Engineer: A phenylalanine sits on a helix near two methionines in this HPr domain-containing protein from Bacillus taeanensis. What does a nanobody need to fit there?

Target: MVYPKFKEEIKMKLEKHFVISEGFYTNRVFDFITLSKSVTSTITFYKDNMKANGKDMVRMMSLFLIVKKGDLISITAEGPNADAVLEEIITL

Starting nanobody: QVQLVESGGGLVQPGGRLRLSCAASGFTSSIVFMQWYRQSPGTERELVAAIMIDDGSTDYGDSVKGRFTISRDNAKTTVYLEMNSLKPEDTATYYCSALTREPLYWGRGTQVTVSS

Folding the sequences together gives this model.
Amino acid sequence: MVYPKFKEEIKMKLEKHFVISEGFYTNRVFDFITLSKSVTSTITFYKDNMKANGKDMVRMMSLFLIVKKGDLISITAEGPNADAVLEEIITL
Amino acid sequence: QVQLVESGGGLVQPGGRLRLSCAASGFTSSIVFMQWYRQSPGTERELVAAIMIDDGSTDYGDSVKGRFTISRDNAKTTVYLEMNSLKPEDTATYYCSALTREPLYWGRGTQVTVSS
């Protein structure tokens, strides 16, 4: 196993999707913002024609104010630990 | 009981200034975000400004960036919206809201009118 000095410096862009479930509450947007602010990766949320940087509190709240059960949310992450960050977001 | 009370609205000339206040009381859960949004008749709600209570970080809607400032008073659980260089298009009812780990809470709003 090669020790991953290069991996720590490589920026990655990954994408995942989730569908809004019956258990979704608007206050979960707070957890998305908090996580986005806690990492160095760039996290972007998409719904229909709208997008929001996860660190942008106003854009994030605007995107999630009208979310309902069944809506598809797409998320991209770019930067270090992008894979782990996306997995954590999906489990929120 | 939980309350959010907005104040400080009024009539002001273009280019003028106003300071809105939102006082929170009765909350049993910690407030995490407080934010201002606005709505004019016949339009959708527009998020104006938000502040994360713990670290004080802020963000603004594009139409007000550079002109409005949100701030907080941690000792009293009050947030403020300083509005400078006001324009007729800033005319709206301004509402504050507070996000906890439970439901989102809304105030009743305060009117801001910008006209000569």
């Amino acid at each position: 196993m090669v020790y991953p000095k290069f991996k720590e410096e490589i920026k990655m862009k990954l994408e995942k999707h989730f569908v809004i479930s019956e258990g979704f509450y608007t206050n979960r947007v707070f957890d998305f913002i908090t996580l986005s602010k806690s990492v160095t990766s760039t996290i972007t949320f998409y719904k229909d024609n709208m997008k929001a940087n996860g660190k942008d509190m106003v854009r994030m709240m605007s995107l999630f104010l009208i979310v309902k059960k069944g809506d598809l949310i797409s998320i991209t992450a770019e930067g270090p630990n992008a894979d782990a960050v996306l997995e954590e977001i999906i489990t929120l | 009981q939980v309350q959010l009370v907005e104040s400080g609205g009024g009539l002001v000339q273009p280019g003028g200034r106003l300071r809105l206040s939102c006082a929170a009381s009765g909350f049993t859960s910690s407030i995490v975000f407080m934010q201002w949004y606005r709505q004019s008749p016949g339009t959708e709600r527009e998020l104006v400004a938000a502040i994360m209570i713990d670290d004080g970080s802020t963000d603004y809607g594009d139409s007000v960036k550079g002109r409005f400032t949100i701030s907080r008073d941690n000792a009293k659980t009050t947030v403020y919206l300083e509005m400078n260089s006001l324009k007729p298009e800033d005319t709206a009812t301004y509402y504050c809201s507070a996000l906890t780990r439970e439901p989102l809470y809304w105030g009743r709003g305060t009117q801001v009118t910008v006209s000569s």

Analyst: Every structure and binding outcome here is computed, not measured. Numbering runs sequentially along each chain, without an antibody scheme.

Engineer: The starting design has no reliable pose, so its contacts are unknown. Is binder Val32 to Leu, in CDR1, a gain or a loss?

Analyst: A predicted gain, making this the best design so far. Leu32 rests against target Phe30, and its extra reach probably helps seat the loop.

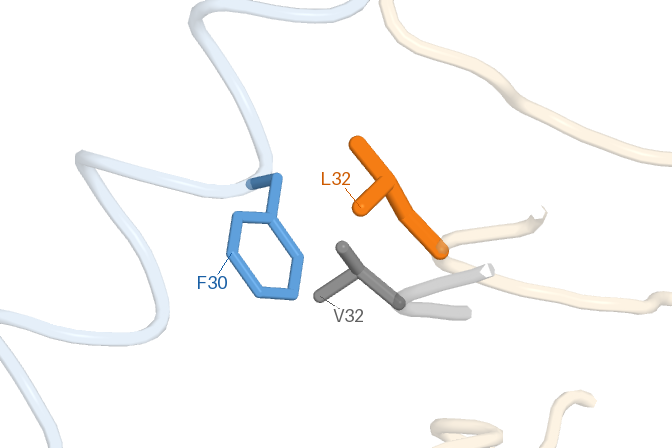
Binder Val32 to Leu beside target Phe30, with the old side chain gray, the new one orange and target residues blue. Throughout, dashed lines are the polar contacts of just the one model drawn; a bond that most other predictions lack is treated as absent in the text.

Engineer: Binder Asp59 in CDR2 lies against target Met57 and Val58 and hydrogen-bonds to their backbone, close to the like-charged Asp56. Binder Glu102 in CDR3 grazes target Asn27. Classify Asp59 to Asn together with Glu102 to Tyr.

Analyst: Predicted binding decreases, so both are dropped. The model finds no dependable pose, and neither change can be blamed alone.

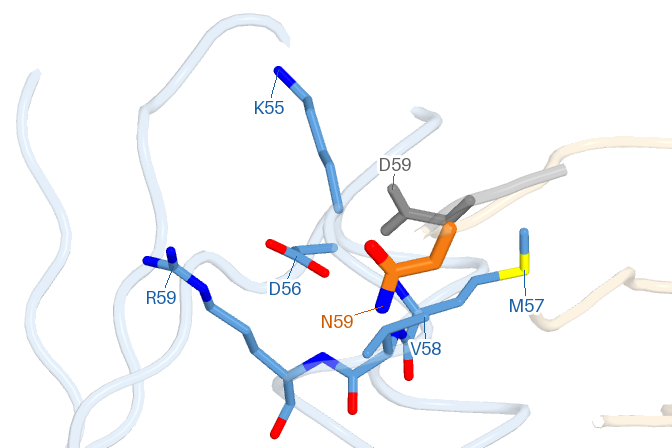
Binder Asp59 to Asn, overlaid on the earlier pose, near target Asp56, Met57 and Val58.

Engineer: Binder Arg101 in CDR3 makes a backbone hydrogen bond to target Asn27 and a salt bridge with target Asp31. Does Arg101 to Tyr weaken or strengthen the grip?

Analyst: Neither: the modelled grip is essentially unchanged, and Arg stays. Tyr keeps only the backbone bond, suggesting the salt bridge is dispensable.

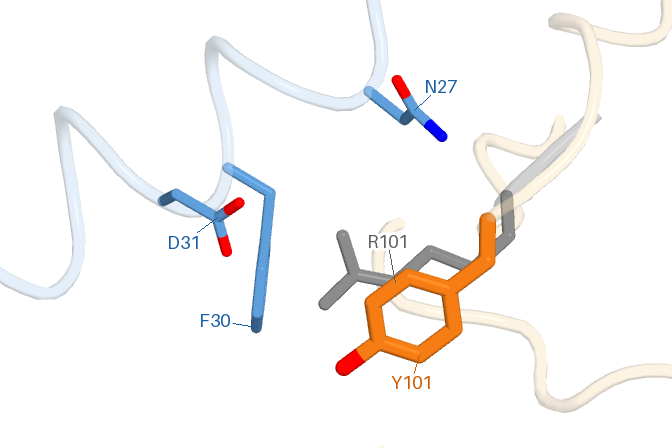
Binder Arg101 to Tyr near target Asn27, Phe30 and Asp31.

Engineer: Back to binder Asp59, beside target Asp56. Does Asp59 to Ser lose affinity?

Analyst: No, it gains predicted affinity and is kept. Ser hydrogen-bonds to target Asp56 and the Val58 backbone while still touching Met57 and Val58. Replacing charge repulsion with a hydrogen bond is the likely benefit.

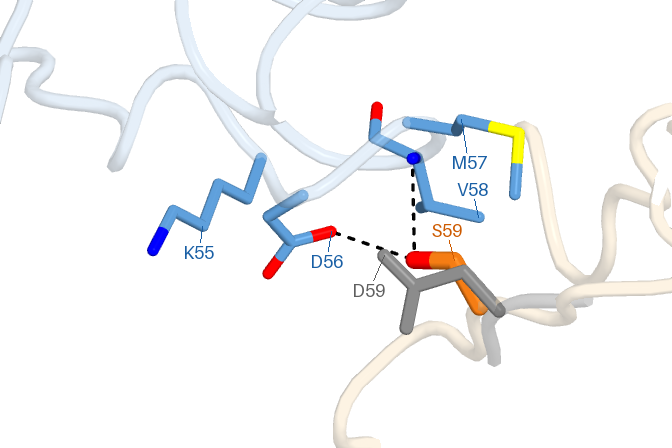
Binder Asp59 to Ser near target Asp56, Met57 and Val58.

Engineer: Binder Phe33 in CDR1 contacts target Ile33, Met57 and Met61. Should Phe33 to Leu leave binding intact or change it?

Analyst: Change it for the better, by prediction, so Leu carries forward. It trades target Ile33 for Phe30 and keeps both methionines. A flexible aliphatic chain may fit between them better than a flat ring.

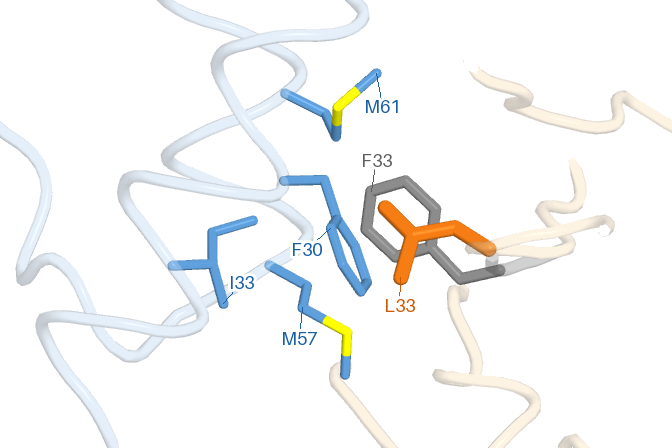
Binder Phe33 to Leu among target Phe30, Ile33, Met57 and Met61.

Engineer: Binder Ser59 bonds to target Asp56 and the Val58 backbone. Characterise Ser59 to Ala.

Analyst: Strongly unfavourable: predicted binding suffers and no clear pose remains. Ser stays. Ala differs only by lacking the hydroxyl, so that group's hydrogen bonds appear to anchor the interface.

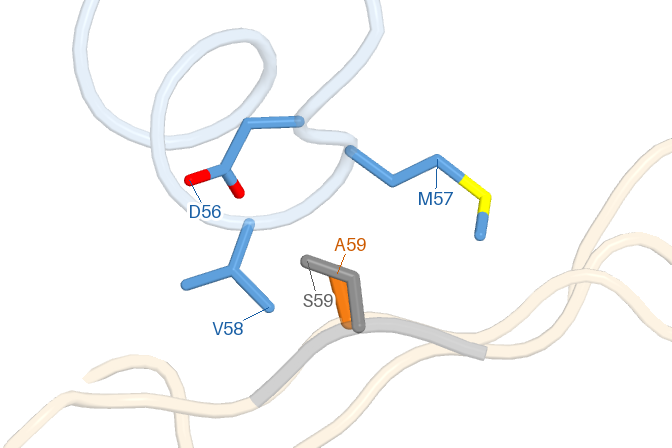
Binder Ser59 to Ala, overlaid on the earlier pose, near target Asp56, Met57 and Val58.

Engineer: Binder Gln35 in CDR1 touches target Met61, while binder Ala50 in CDR2 just brushes target Met57 and Val58. Are Gln35 to Met and Ala50 to Val together a gain or a loss?

Analyst: A computed gain, and both join the best design so far. Met35 keeps the Met61 contact and Val50 presses against Met57 and Val58, though binder Leu33 lets go of Met57. More nonpolar surface plausibly suits this greasy patch, but the credit cannot be divided.

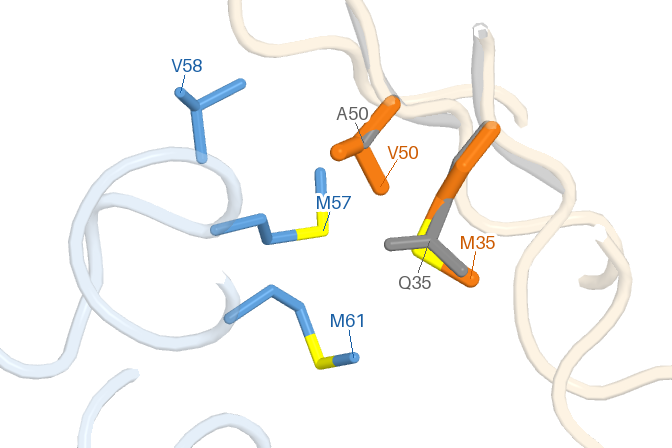
Binder Gln35 to Met and Ala50 to Val against target Met57, Val58 and Met61.

Engineer: Binder Glu102 still only grazes target Asn27. How would you classify Glu102 to Arg?

Analyst: Predicted binding is about unchanged, so Glu remains. Arg makes the same faint contact, and charge seems to matter little at this edge.

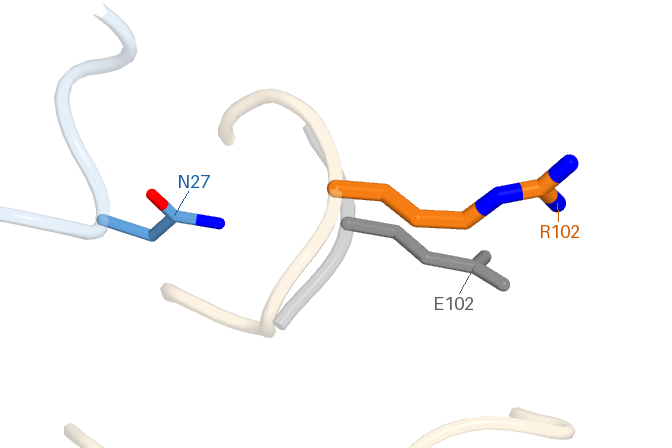
Binder Glu102 to Arg near target Asn27.

Engineer: Binder Leu33 sits against target Phe30 and Met61, and binder Leu104 in CDR3 skims target Leu65. Do Leu33 to Ala and Leu104 to Ile weaken or strengthen the grip?

Analyst: They weaken the modelled grip sharply, and neither is kept. Ala33 loses Phe30 and hardly reaches Met61. Binder Ile104 meets target Thr26 and binder Val50 picks up Met61. A gap at position 33 could explain the loss, though the pair leaves that uncertain.

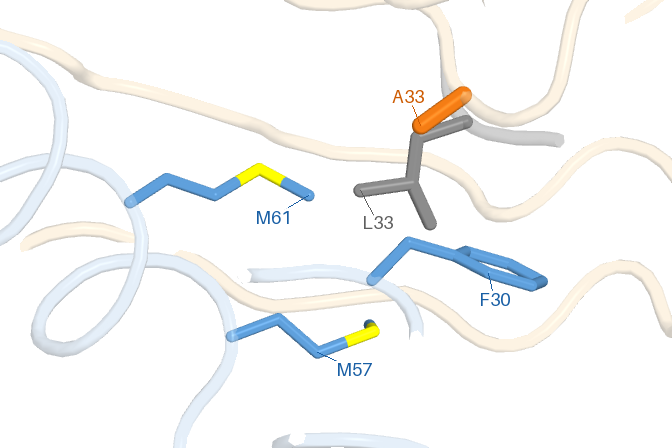
Binder Leu33 to Ala near target Phe30, Met57 and Met61.

Engineer: Binder Leu32 leans on target Phe30. Does Leu32 to Ile lose affinity?

Analyst: Yes, much predicted affinity is lost, so Leu stays. Ile still touches Phe30, so contacts alone don't explain it. Like the original Val, it branches next to the backbone, which may suit this loop poorly.

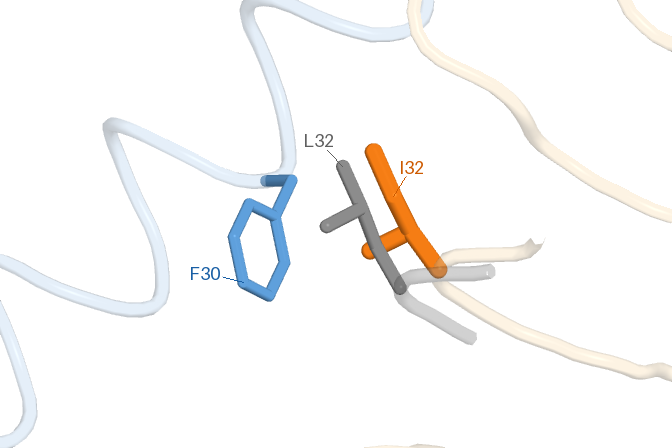
Binder Leu32 to Ile beside target Phe30.

Engineer: Binder Arg101 now shows only its backbone bond to target Asn27. Does Arg101 to Ser leave binding intact?

Analyst: It changes predicted binding for the worse and is dropped. The backbone bond survives, leaving the cause unclear.

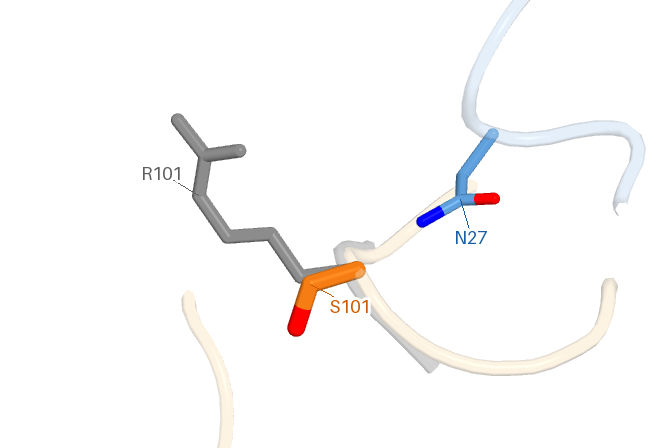
Binder Arg101 to Ser near target Asn27.

Engineer: Binder Leu33 still spans target Phe30 and Met61. Characterise Leu33 to Val.

Analyst: Very unfavourable in the model, so Leu remains. Val keeps Phe30 but loses Met61. Binder Met52 gains target Ile33 and binder Thr100 gains a backbone bond to target Asn27, without making up for it. Val is probably too short to bridge the patch.

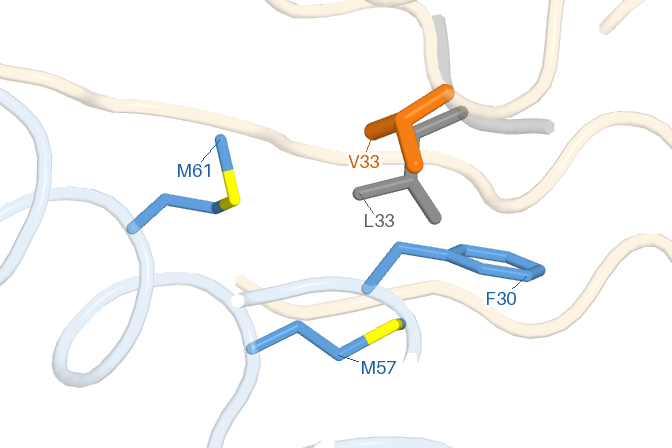
Binder Leu33 to Val near target Phe30, Met57 and Met61.

Engineer: Again binder Arg101, with its backbone bond to target Asn27: is Arg101 to Thr a gain or a loss?

Analyst: A large predicted loss, although the bond persists. Arg stays. Since Tyr is tolerated in an earlier design while Ser and Thr fare worse, a large side chain may support the loop in ways the contacts don't reveal.

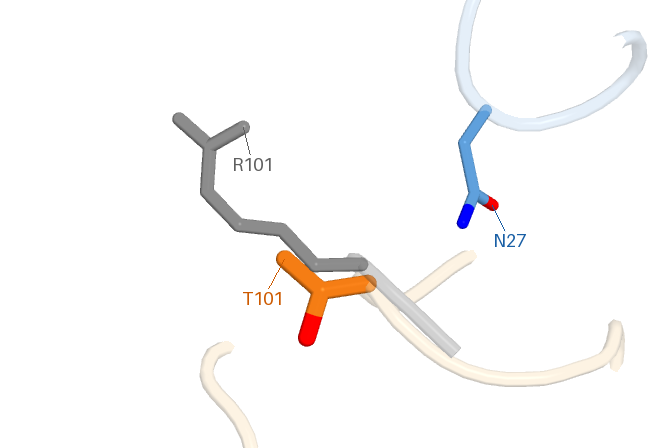
Binder Arg101 to Thr near target Asn27.

Engineer: Binder Leu99 in CDR3 lies against target Asn27. Classify Leu99 to Ser.

Analyst: Computed binding decreases, and Leu is retained. Ser hydrogen-bonds to target Thr26, but the packing against Asn27 goes, along with binder Arg101's backbone bond. Leucine's bulk may hold CDR3 in place.

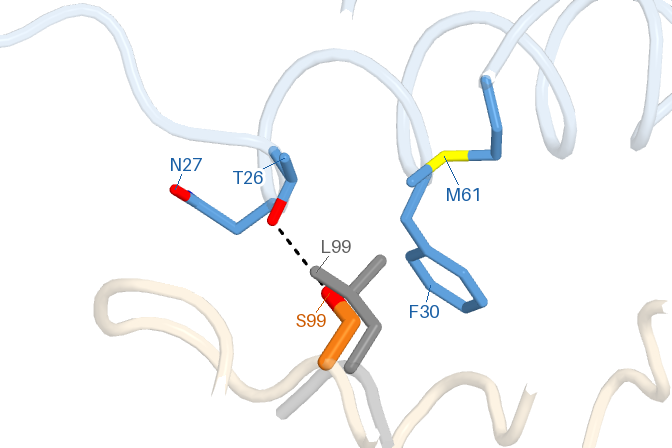
Binder Leu99 to Ser near target Thr26, Asn27, Phe30 and Met61.

Engineer: Binder Ser59 bonds to target Asp56 and the backbone of Met57 and Val58. Does Ser59 to Trp weaken or strengthen the grip?

Analyst: It greatly weakens the predicted grip, leaving no trustworthy pose, so Ser stays. Trp lacks the hydroxyl and is probably too bulky for this spot.

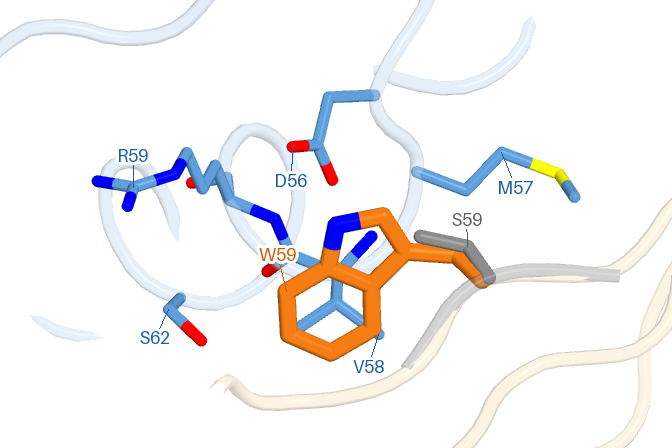
Binder Ser59 to Trp, overlaid on the earlier pose, near target Asp56, Met57, Val58, Arg59 and Ser62.

Engineer: Binder Asp54 in CDR2 has no consistent target contact, and binder Leu104 skims target Leu65. Do Asp54 to Ser and Leu104 to Met together lose affinity?

Analyst: No, predicted affinity rises, and both are kept. Ser54 also lacks a steady contact, while Met104 nestles against target Thr26, Met61 and Leu65. Binder Thr100 gains a backbone bond to target Asn27. Methionine's flexible reach is a plausible cause, but Ser54 may contribute.

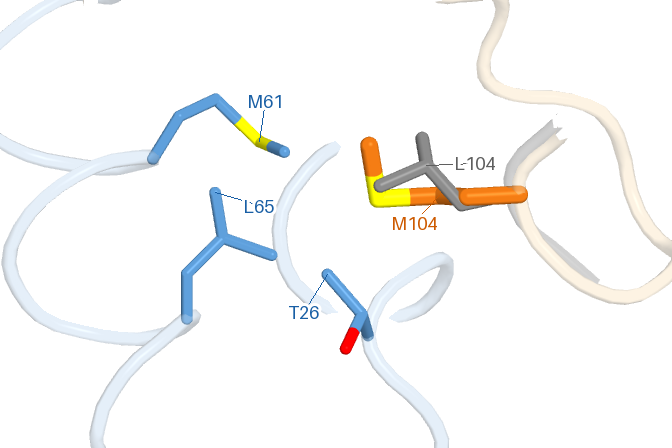
Binder Leu104 to Met against target Thr26, Met61 and Leu65.

Engineer: Which design is best overall?

Analyst: That one, with a confidently modelled interface and far better predicted binding than the start. It carries Leu32, Leu33, Met35, Val50, Ser54, Ser59 and Met104.

Final nanobody: QVQLVESGGGLVQPGGRLRLSCAASGFTSSILLMMWYRQSPGTERELVAVIMISDGSTSYGDSVKGRFTISRDNAKTTVYLEMNSLKPEDTATYYCSALTREPMYWGRGTQVTVSS

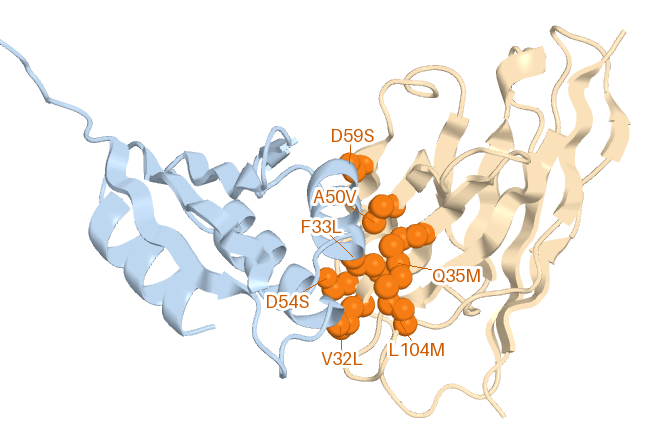
The final complex, with the target pale blue, the binder pale orange and side chains differing from the start as orange spheres.

Engineer: So what does this target want from a binder?

Analyst: The predictions favour nonpolar cover over target Phe30, Met57, Val58, Met61 and Leu65. That means leucines at binder positions 32, 33 and 99, with Met35, Val50 and Met104, though these three appear only in paired changes. Binder Met52 and the framework's Tyr37 and Leu47 complete the cover.

On the polar side, they favour a small hydroxyl at binder position 59, facing target Asp56, and a large side chain at 101. The backbones of binder Thr100 and Arg101 bond to target Asn27. Binder Asp55, Asp62 and Arg101 form salt bridges with target Lys37, Arg59 and Asp31 respectively, although the first two are untested and the third seems optional.

On the binder, the predictions argue against Val or Ile at 32, short side chains at 33, Ser at 99, Ser or Thr at 101, and giving up the hydroxyl at 59.